# Design review: a nanobody against a winged helix-turn-helix protein

The binder covers two helical stretches of a winged helix-turn-helix domain-containing protein, along with its N-terminus and a short loop. One stretch presents lysine and arginines, the other acidic residues, and both contribute to a nonpolar patch. All structures and binding outcomes here are computed, not measured.

Target sequence: MSTNTKNQTNRILRYLRSGRGITPMSALTRFKCMRLAARIEELRDAGIRIHSRMMNRGGKRFACYSLA

Starting nanobody: QVQLQESGGGLVQAGGSLRLSCAASGSIEEVYSEGWYRQAPGKQRELVAAIIFEIIDIYANSVKGRFTISRDNAANTVYLQMNSLKPEDTAVYYCNVRLRRGGSRVQEYWGQGTQVTVSS

Modelled complex:
């Protein structure tokens, strides 16, 4: 992983640790993260337990991730 | 293979301090996480502290303010400084790393465990 990718992944971890869930849209707007699922997989590989659920809004389905 | 050697456990009075060390050997390409878990008799192993992607330290709520995780890159060693120890900290402490070697998947490695006993 590049240093920039590690930094983005760690910022997402800090956000999750604040008690919030994260979606692809909030990851894009807050962290300029275009591949949230990949960042989540990196955190899971680091041993972080992350719950995911599918949400529907405006006819679109997307994942929402939060700490387990 | 990667091998982890823990040291620094022992018997200590409540309020005392111990410092655990975990020295890693082997070929390592990238570290995802490194840290400490503990397991008391009859309980599940729980995370104590970890360093994530070499940047963020995380702690179990029960140890925040009392325990500090750190690493020494020159010694390739991770430390857990345990201050203000309580009897409920009594457990076997295990070093854990998640890392890649030679382009392989992320793999998890465990130390053998070191006993920490805190008497009242």
């Amino acid at each position: 992983m590049s240093t920039n990718t590690k930094n983005q992944t760690n910022r997402i971890l800090r956000y999750l640790r604040s008690g919030r869930g994260i979606t692809p849209m909030s990851a894009l707007t807050r962290f300029k993260c275009m591949r949230l699922a990949a960042r989540i997989e990196e955190l899971r590989d680091a041993g972080i337990r992350i719950h995911s659920r599918m949400m529907n809004r405006g006819g679109k389905r997307f994942a929402c991730y939060s700490l387990a | 293979q990667v091998q982890l050697q823990e040291s620094g456990g022992g018997l200590v009075q409540a309020g005392g301090s111990l410092r655990l060390s975990c020295a890693a050997s082997g070929s390592i390409e990238e570290v995802y996480s490194e840290g400490w878990y503990r397991q008391a008799p009859g309980k599940q192993r729980e995370l104590v502290a970890a360093i994530i992607f070499e940047i963020i330290d995380i702690y179990a709520n029960s140890v925040k303010g009392r325990f500090t995780i750190s690493r020494d890159n020159a010694a390739n060693t991770v430390y857990l400084q345990m201050n203000s120890l309580k009897p409920e900290d009594t457990a076997v402490y295990y070093c854990n790393v998640r890392l890649r070697r030679g382009g392989s998947r992320v793999q998890e490695y465990w130390g053998q465990g070191t006993q920490v006993t805190v008497s009242s």

Numbering is sequential along each chain and follows no antibody scheme. Every replacement is in the binder, and each trial is built on and compared with the reference, the best design so far.

## Trial 1

The binder takes tryptophan in place of Tyr32, threonine in place of both Ser33 and Arg98, and valine in place of Ile56. Tyr32, Ser33 and Arg98 converge on target Ala46, while Ile56 lies against target Asn10, Leu13 and Arg14.

On this prediction, the replacements would make binding much weaker. No reliable pose emerges. Disturbing three neighbors of Ala46 may be responsible, but their effects cannot be separated.

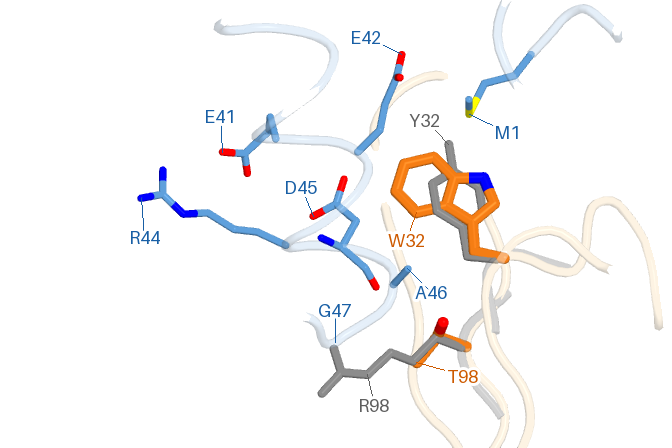
Trp32 and Thr98 overlaid on the reference pose near target Asp45 and Ala46, with old side chains gray, new ones orange and target residues blue. Each close-up shows one of several predicted models, with close polar atoms joined by dashes; a bond that most other predictions lack is treated as absent in the text.

## Trial 2

This trial puts phenylalanine in place of Tyr32, methionine in place of both Ile56 and Arg98, and tryptophan in place of Tyr59. Tyr32 and Arg98 meet target Ala46, Ile56 covers target Leu13, and Tyr59 grazes target Arg17.

This binder is predicted to underperform the reference by a wide margin. Its placement is uncertain, so contacts cannot explain the loss.

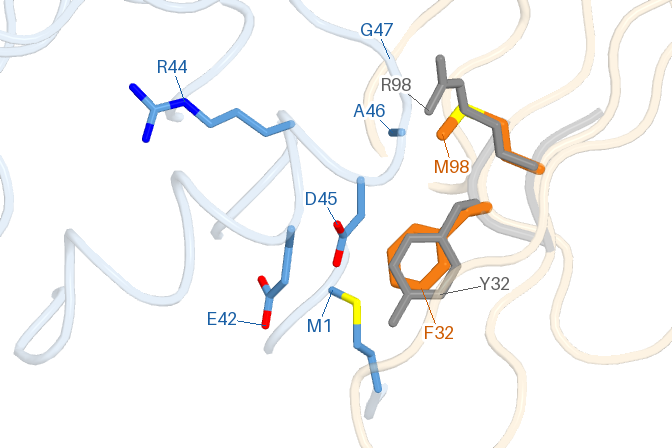
Phe32 and Met98 overlaid on the reference pose near target Met1, Asp45 and Ala46.

## Trial 3

Leucine goes in place of Tyr32, Phe53 and Ile58, and glutamine in place of Ser33. Phe53 spans both target helices, Tyr32 reaches target Met1, Ser33 hydrogen-bonds to the target's Ala46 backbone, and Ile58 rests on target Arg17.

The thing to know is that this set weakens the modelled interaction. Leu53 retains only target Met1 and Thr9, Leu32 loses Met1, and Gln33 lacks the hydrogen bond. The thinner packing probably outweighs new polar contacts from binder Arg98 and Arg100 to target Asp45.

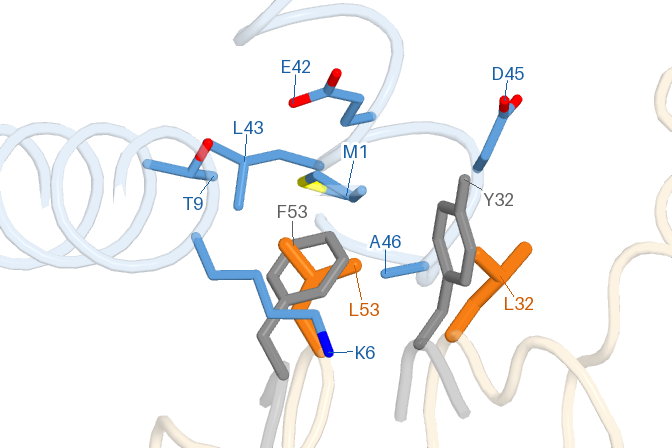
Leu53 and Leu32 with target Met1, Thr9, Asp45 and Ala46.

## Trial 4

The replacement is glutamate in place of Ile55, a CDR2 residue resting against target Asn10.

With the glutamate present, the binder's hold is expected to tighten greatly, and this design becomes the reference. Glu55 stays against Asn10, hydrogen-bonds to it and forms a salt bridge with target Arg14. An acid likely suits this polar, positive spot better than a hydrocarbon. Elsewhere, binder Lys64 no longer sits near the like charge of target Arg17, and binder Tyr32 loses target Met1.

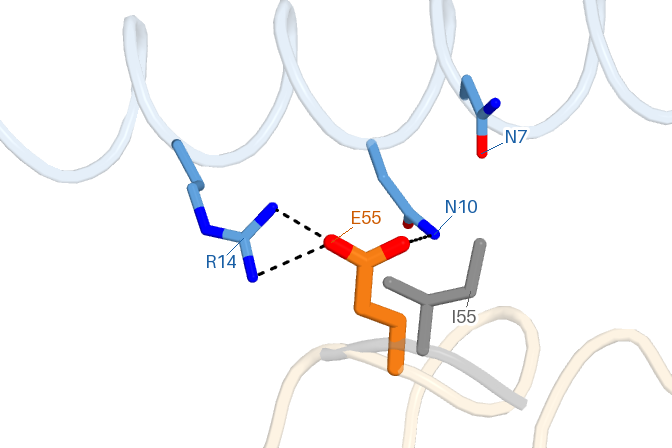
Glutamate in place of Ile55, with target Asn7, Asn10 and Arg14.

## Trial 5

Next comes aspartate in place of Glu54, the CDR2 residue salt-bridged to target Lys6.

The predicted binding verdict is neutral, and the reference stands. Asp54 makes the same bridge, suggesting that either side-chain length can deliver the charge.

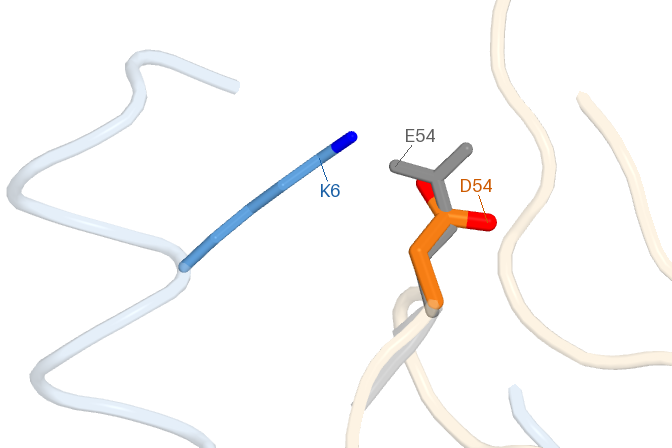
Aspartate in place of Glu54, with target Lys6.

## Trial 6

This variant has phenylalanine in place of Glu30, arginine in place of Phe53, tryptophan in place of Glu54 and methionine in place of Arg98. On the target, the originals touch Met1, both helices, Lys6, and Ala46 with Gly47, respectively.

The computed binding outlook is strongly negative, with no dependable pose. Removing two acids and putting a positive charge near target Lys6 plausibly spoils the charge match.

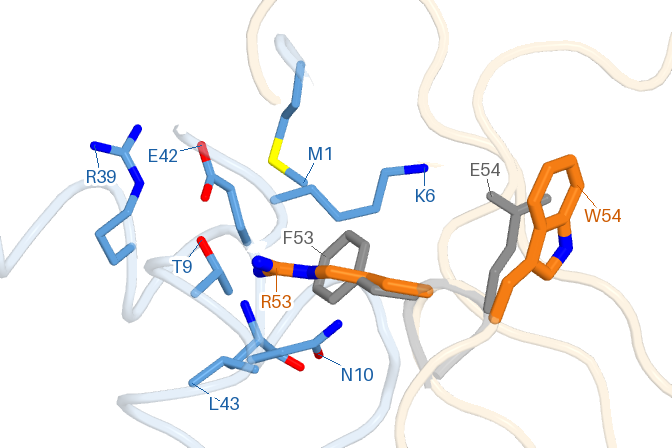
Arg53 and Trp54 overlaid on the reference pose near target Lys6, Thr9 and Glu42.

## Trial 7

Aspartate goes in place of both Glu30 and Glu54, valine in place of Ile56, and proline in place of Arg101. The acids engage target Met1 and Lys6, Ile56 meets target Asn10, Leu13 and Arg14, and Arg101 in CDR3 has no lasting contact.

On this prediction, the set would make binding stronger, and all four replacements enter the reference. The shortened residues keep their partners. Binder Ile52 gains a backbone hydrogen bond to target Asn10 as Glu55 loses its own bond there, and binder Tyr32 regains Met1. Shorter side chains may seat the loops better, though no single replacement can be credited.

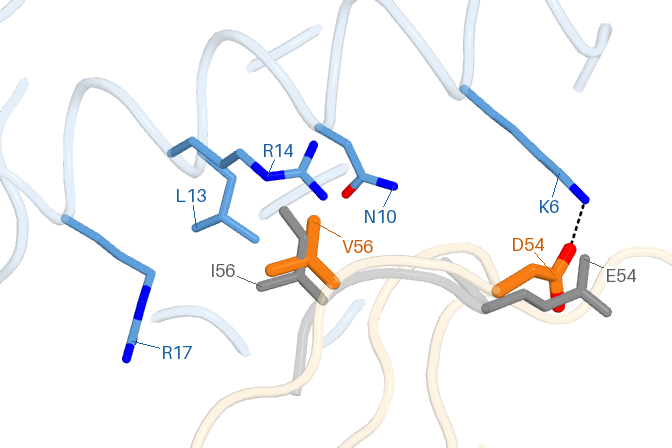
Val56 and Asp54 with target Lys6, Asn10, Leu13 and Arg14.

## Trial 8

CDR2 receives tyrosine in place of Ile52 and glutamine in place of Val56. Both originals lean on target Leu13, and Ile52 also touches target Ile48.

This binder falls far short of the reference in predicted binding and cannot be placed reliably. The nonpolar patch may lack room for tyrosine, or may suit glutamine's amide poorly.

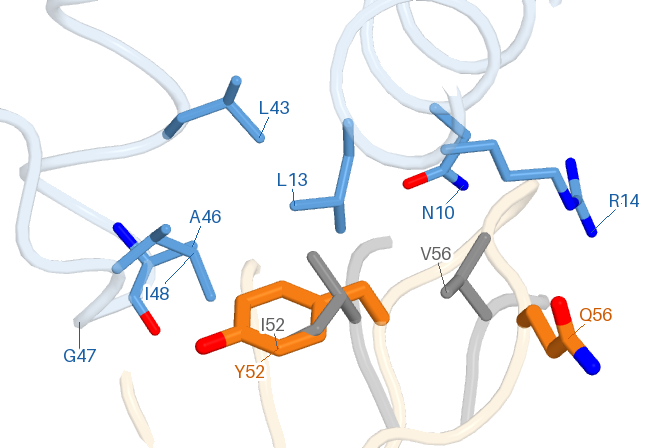
Tyr52 and Gln56 overlaid on the reference pose near target Asn10, Leu13 and Ile48.

## Trial 9

The replacements are phenylalanine in place of Glu29 in CDR1 and leucine in place of Asp57 in CDR2. Neither acid touches the target consistently.

The pair strengthens the modelled interaction and joins the reference. Phe29 finds no regular partner and Leu57 only brushes target Arg17, so the contacts do not explain the gain.

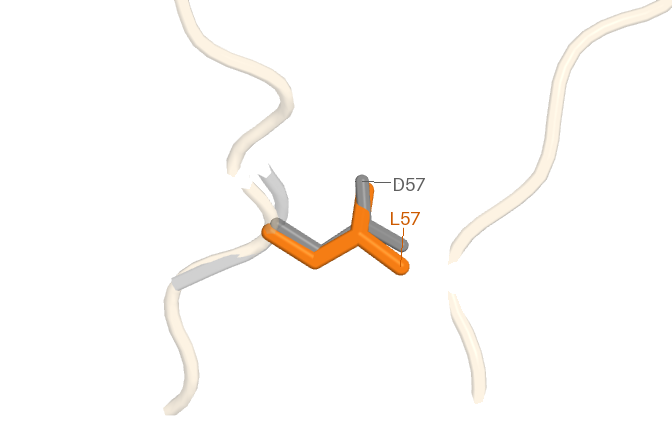
Leucine in place of Asp57, with no target residue near enough to draw.

## Trial 10

This trial puts asparagine in place of Asp30, which hydrogen-bonds to the target's Met1 backbone, and arginine in place of Ile52, which sits against target Leu13 and Ile48.

With both present, the binder's hold is expected to loosen sharply. No trustworthy pose results. A long, charged side chain on the nonpolar patch is a likely cause, though losing the acid may contribute.

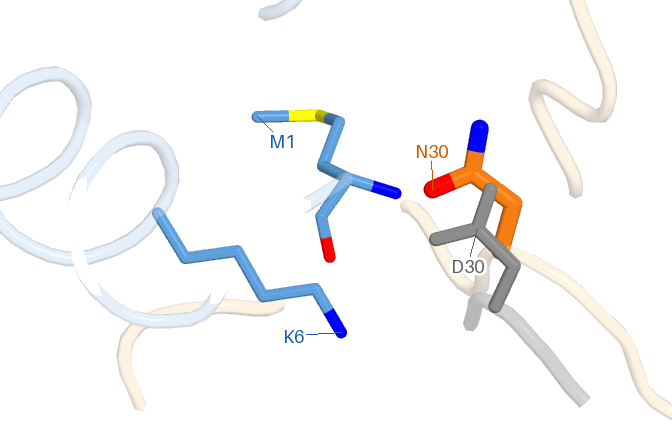
Asn30 overlaid on the reference pose near target Met1 and Lys6.

## Trial 11

The binder takes asparagine in place of Tyr32 and phenylalanine in place of Leu57. Tyr32, in CDR1, covers target Met1, Glu42, Asp45 and Ala46, while Leu57 skims target Arg17.

The predicted verdict is strongly unfavorable. Asn32 keeps only Ala46, and Phe57 remains peripheral. Lost ring packing is the likelier cause, and new salt bridges from binder Asp30 to target Lys6 and binder Arg100 to target Asp45 do not compensate.

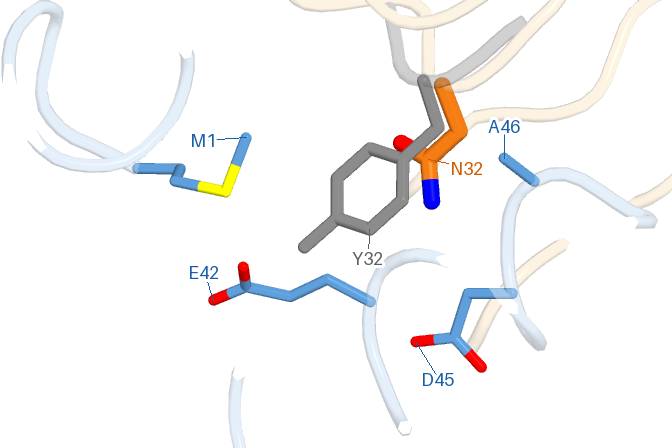
Asparagine in place of Tyr32, with target Met1, Glu42, Asp45 and Ala46.

## Trial 12

Phenylalanine goes in place of Tyr32, Ile52 and Asp54, and glycine in place of Phe53. The original rings share target Met1, Glu42 and Ala46, Ile52 meets target Leu13 and Ile48, and Asp54 pairs with target Lys6.

The computed outlook is very negative, and the pose is unresolved. Rings at neighboring positions apparently cannot make up for the loss of Phe53 and a salt bridge, and may add crowding.

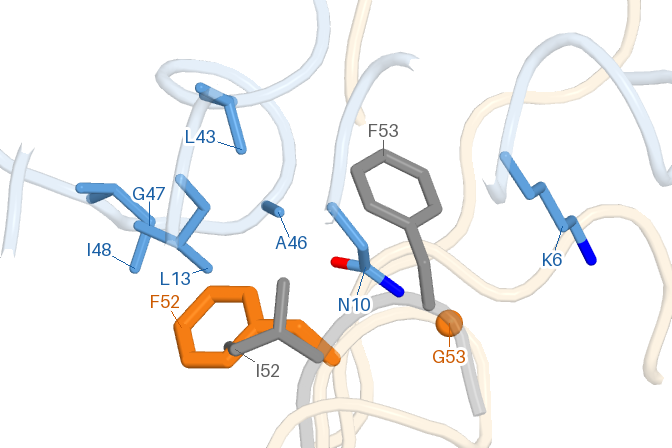
Gly53 and Phe52 overlaid on the reference pose near target Asn10, Leu13, Leu43 and Ile48.

## Trial 13

This variant carries histidine in place of Tyr32 and glycine in place of Phe53. Beyond the partners it shares with Tyr32, Phe53 touches target Lys6, Thr9, Asn10 and Leu43.

On this prediction, the pair would make binding much weaker. No clear pose is found. Glycine probably leaves the space between the helices unfilled and makes CDR2 more flexible, although histidine's share is unknown.

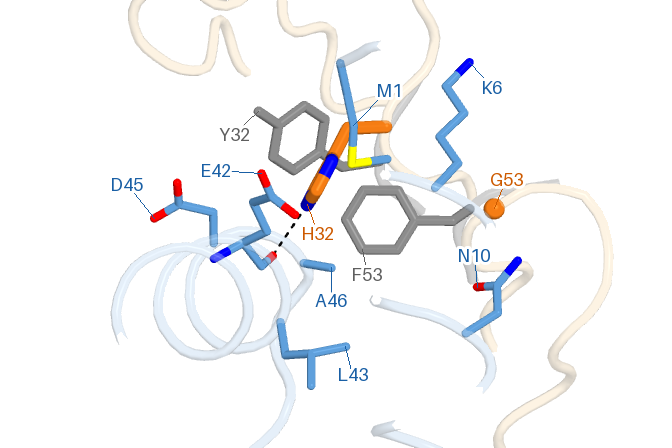
Gly53 and His32 overlaid on the reference pose near target Met1, Glu42, Leu43 and Ala46.

## Trial 14

The replacement is leucine in place of Asp30, the CDR1 residue hydrogen-bonded to the target's Met1 backbone.

This binder is predicted to underperform the reference. Leu30 touches Met1, but its side chain cannot hydrogen-bond. Binder Tyr32 also loses target Met1 and Glu42, and binder Ile52 loses its backbone bond to target Asn10. The acid may therefore help position both loops.

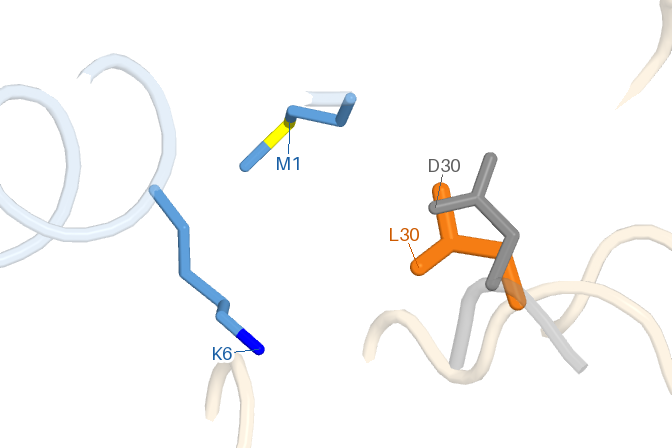
Leucine in place of Asp30, with target Met1 and Lys6.

## Trial 15

Here tyrosine stands in place of Asp30 and tryptophan in place of Ile52. Asp30 bonds to target Met1, and Ile52 nestles against target Leu13 and Ile48.

The main point is that the pair greatly weakens the modelled interaction, leaving no credible pose. Crowding at position 52 would fit the tyrosine, arginine and phenylalanine variants too, but each comes with other replacements.

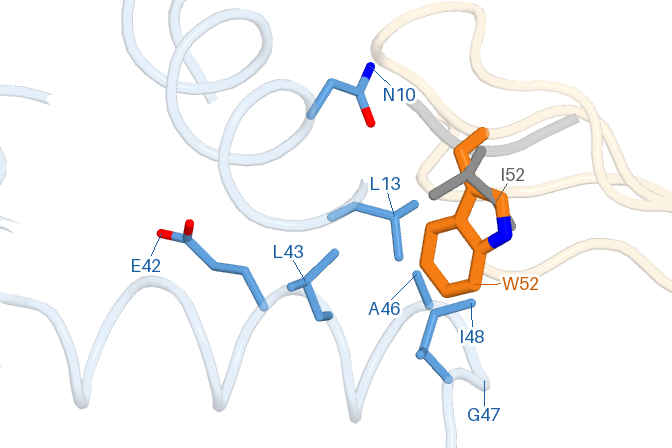
Trp52 overlaid on the reference pose near target Leu13, Leu43 and Ile48.

## Trial 16

This trial puts tyrosine in place of Asp30, glutamine in place of Val31, leucine in place of Glu55 and aspartate in place of Leu57. The original acids engage target Met1 and Arg14, while Val31 and Leu57 graze target Lys6 and Arg17.

With this set present, the binder's hold is expected to loosen greatly. Leu55 lies against target Lys6, Asn7 and Asn10, but the Arg14 bridge and Met1 hydrogen bond are gone. Binder Lys64 again approaches target Arg17. Nonpolar contact seems a poor substitute for the two acids.

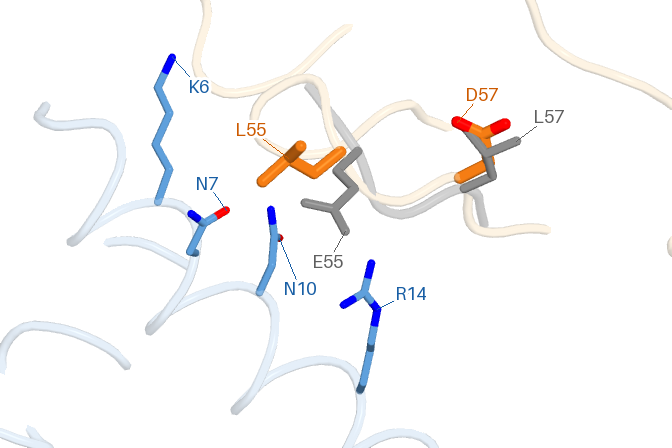
Leu55 and Asp57 with target Lys6, Asn7, Asn10 and Arg14.

## Trial 17

CDR2 receives threonine in place of Val56, which touches target Asn10, Leu13 and Arg14, and methionine in place of Ile58, which rests on target Arg17.

The predicted verdict is neutral, so the reference stands. Thr56 hydrogen-bonds to Asn10 and touches Leu13 and Arg17, Met58 reaches target Ile48, and binder Leu57 gains a backbone bond to Arg17. Binder Ile52 loses its bond to Asn10 and Phe53 its packing there, so gains and losses may cancel.

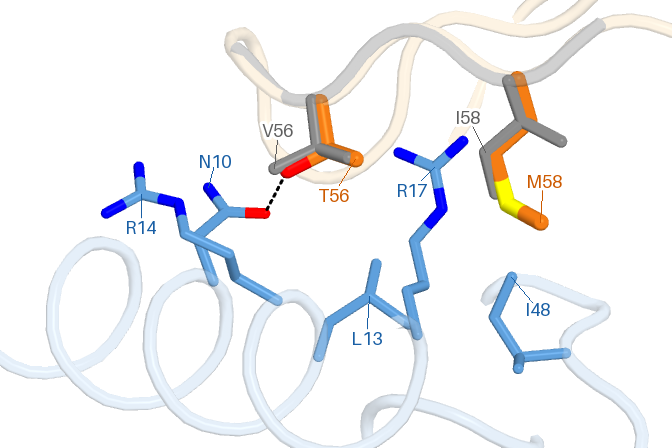
Thr56 and Met58 with target Asn10, Leu13, Arg17 and Ile48.

## Trial 18

The binder takes arginine in place of Tyr32 and glutamine in place of Arg98. Tyr32 lies over target Glu42 and Asp45, while Arg98 hydrogen-bonds to the Asp45 backbone and touches target Ala46 and Gly47.

The computed outlook is strongly negative, with no settled pose. Although arginine could complement the nearby acids, losing the ring and the CDR3 contacts probably costs more.

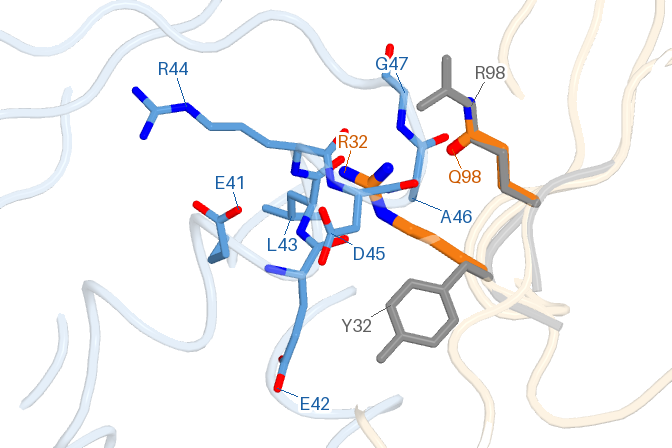
Arg32 and Gln98 overlaid on the reference pose near target Glu42, Asp45 and Ala46.

## Trial 19

This variant has serine in place of Phe29, isoleucine in place of Val31, threonine in place of Val56 and alanine in place of Leu99. Only Val56 has substantial contacts, with target Asn10, Leu13 and Arg14.

On this prediction, binding would be about the same, and the reference is kept. Thr56 retains Leu13 and again bonds to Asn10, while binder Ile52 and Phe53 each give up a contact there. This looks like an even exchange, with the other positions remaining peripheral.

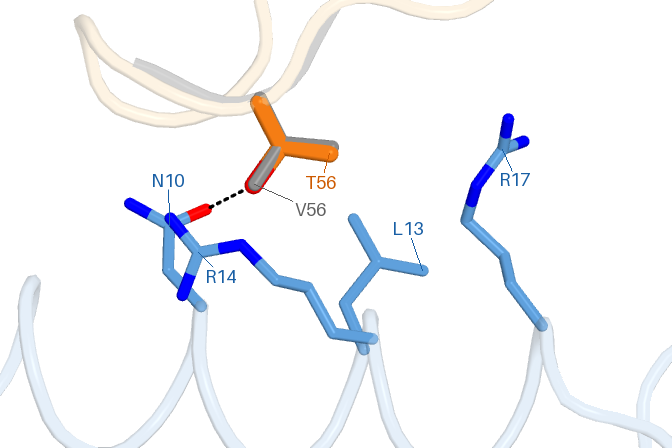
Threonine in place of Val56, with target Asn10, Leu13, Arg14 and Arg17.

## The resulting design

The best design is that of trial 9, with a confidently modelled interface and far better predicted binding than the start. It carries Glu55 from trial 4, Asp30, Asp54, Val56 and Pro101 from trial 7, and Phe29 and Leu57 from trial 9.

Final sequence: QVQLQESGGGLVQAGGSLRLSCAASGSIFDVYSEGWYRQAPGKQRELVAAIIFDEVLIYANSVKGRFTISRDNAANTVYLQMNSLKPEDTAVYYCNVRLRPGGSRVQEYWGQGTQVTVSS

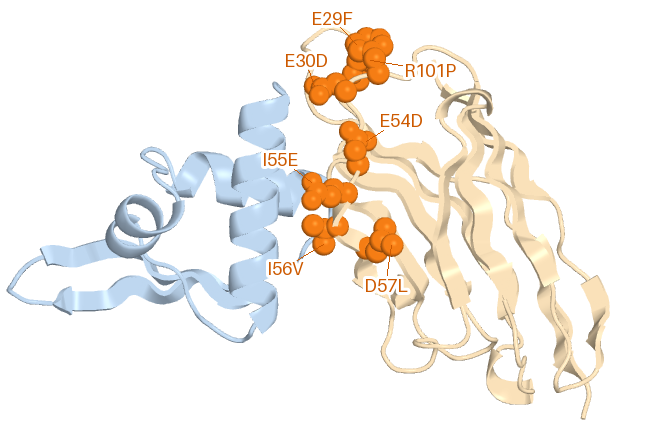
The whole final complex, with the target pale blue, the binder pale orange and side chains that differ from the start as orange spheres.

## What this target wants

The predictions favor an aromatic center edged with acids. Binder Phe53 spans the two helices, with Tyr32 beside it over target Met1, Glu42, Asp45 and Ala46. Glutamate at binder position 55, facing target Arg14, is the clearest single gain. Either acid serves at 54 opposite target Lys6, and an acid at 30 holds the target's Met1 backbone.

Against target Leu13, the predictions favor compact, branched side chains: isoleucine at 52, and valine or apparently threonine at 56. They also support keeping binder Ser33 and Arg98, which bond to the target backbone at Ala46 and Asp45, although neither is varied alone. Positions 29 and 58 appear more tolerant.

The changes to avoid are extra bulk at 52, loss of the large rings at 32 and 53, and nonpolar residues at 30 or 55. Most of these warnings rest on combined replacements, so they are less certain than the single-replacement predictions at 30, 54 and 55.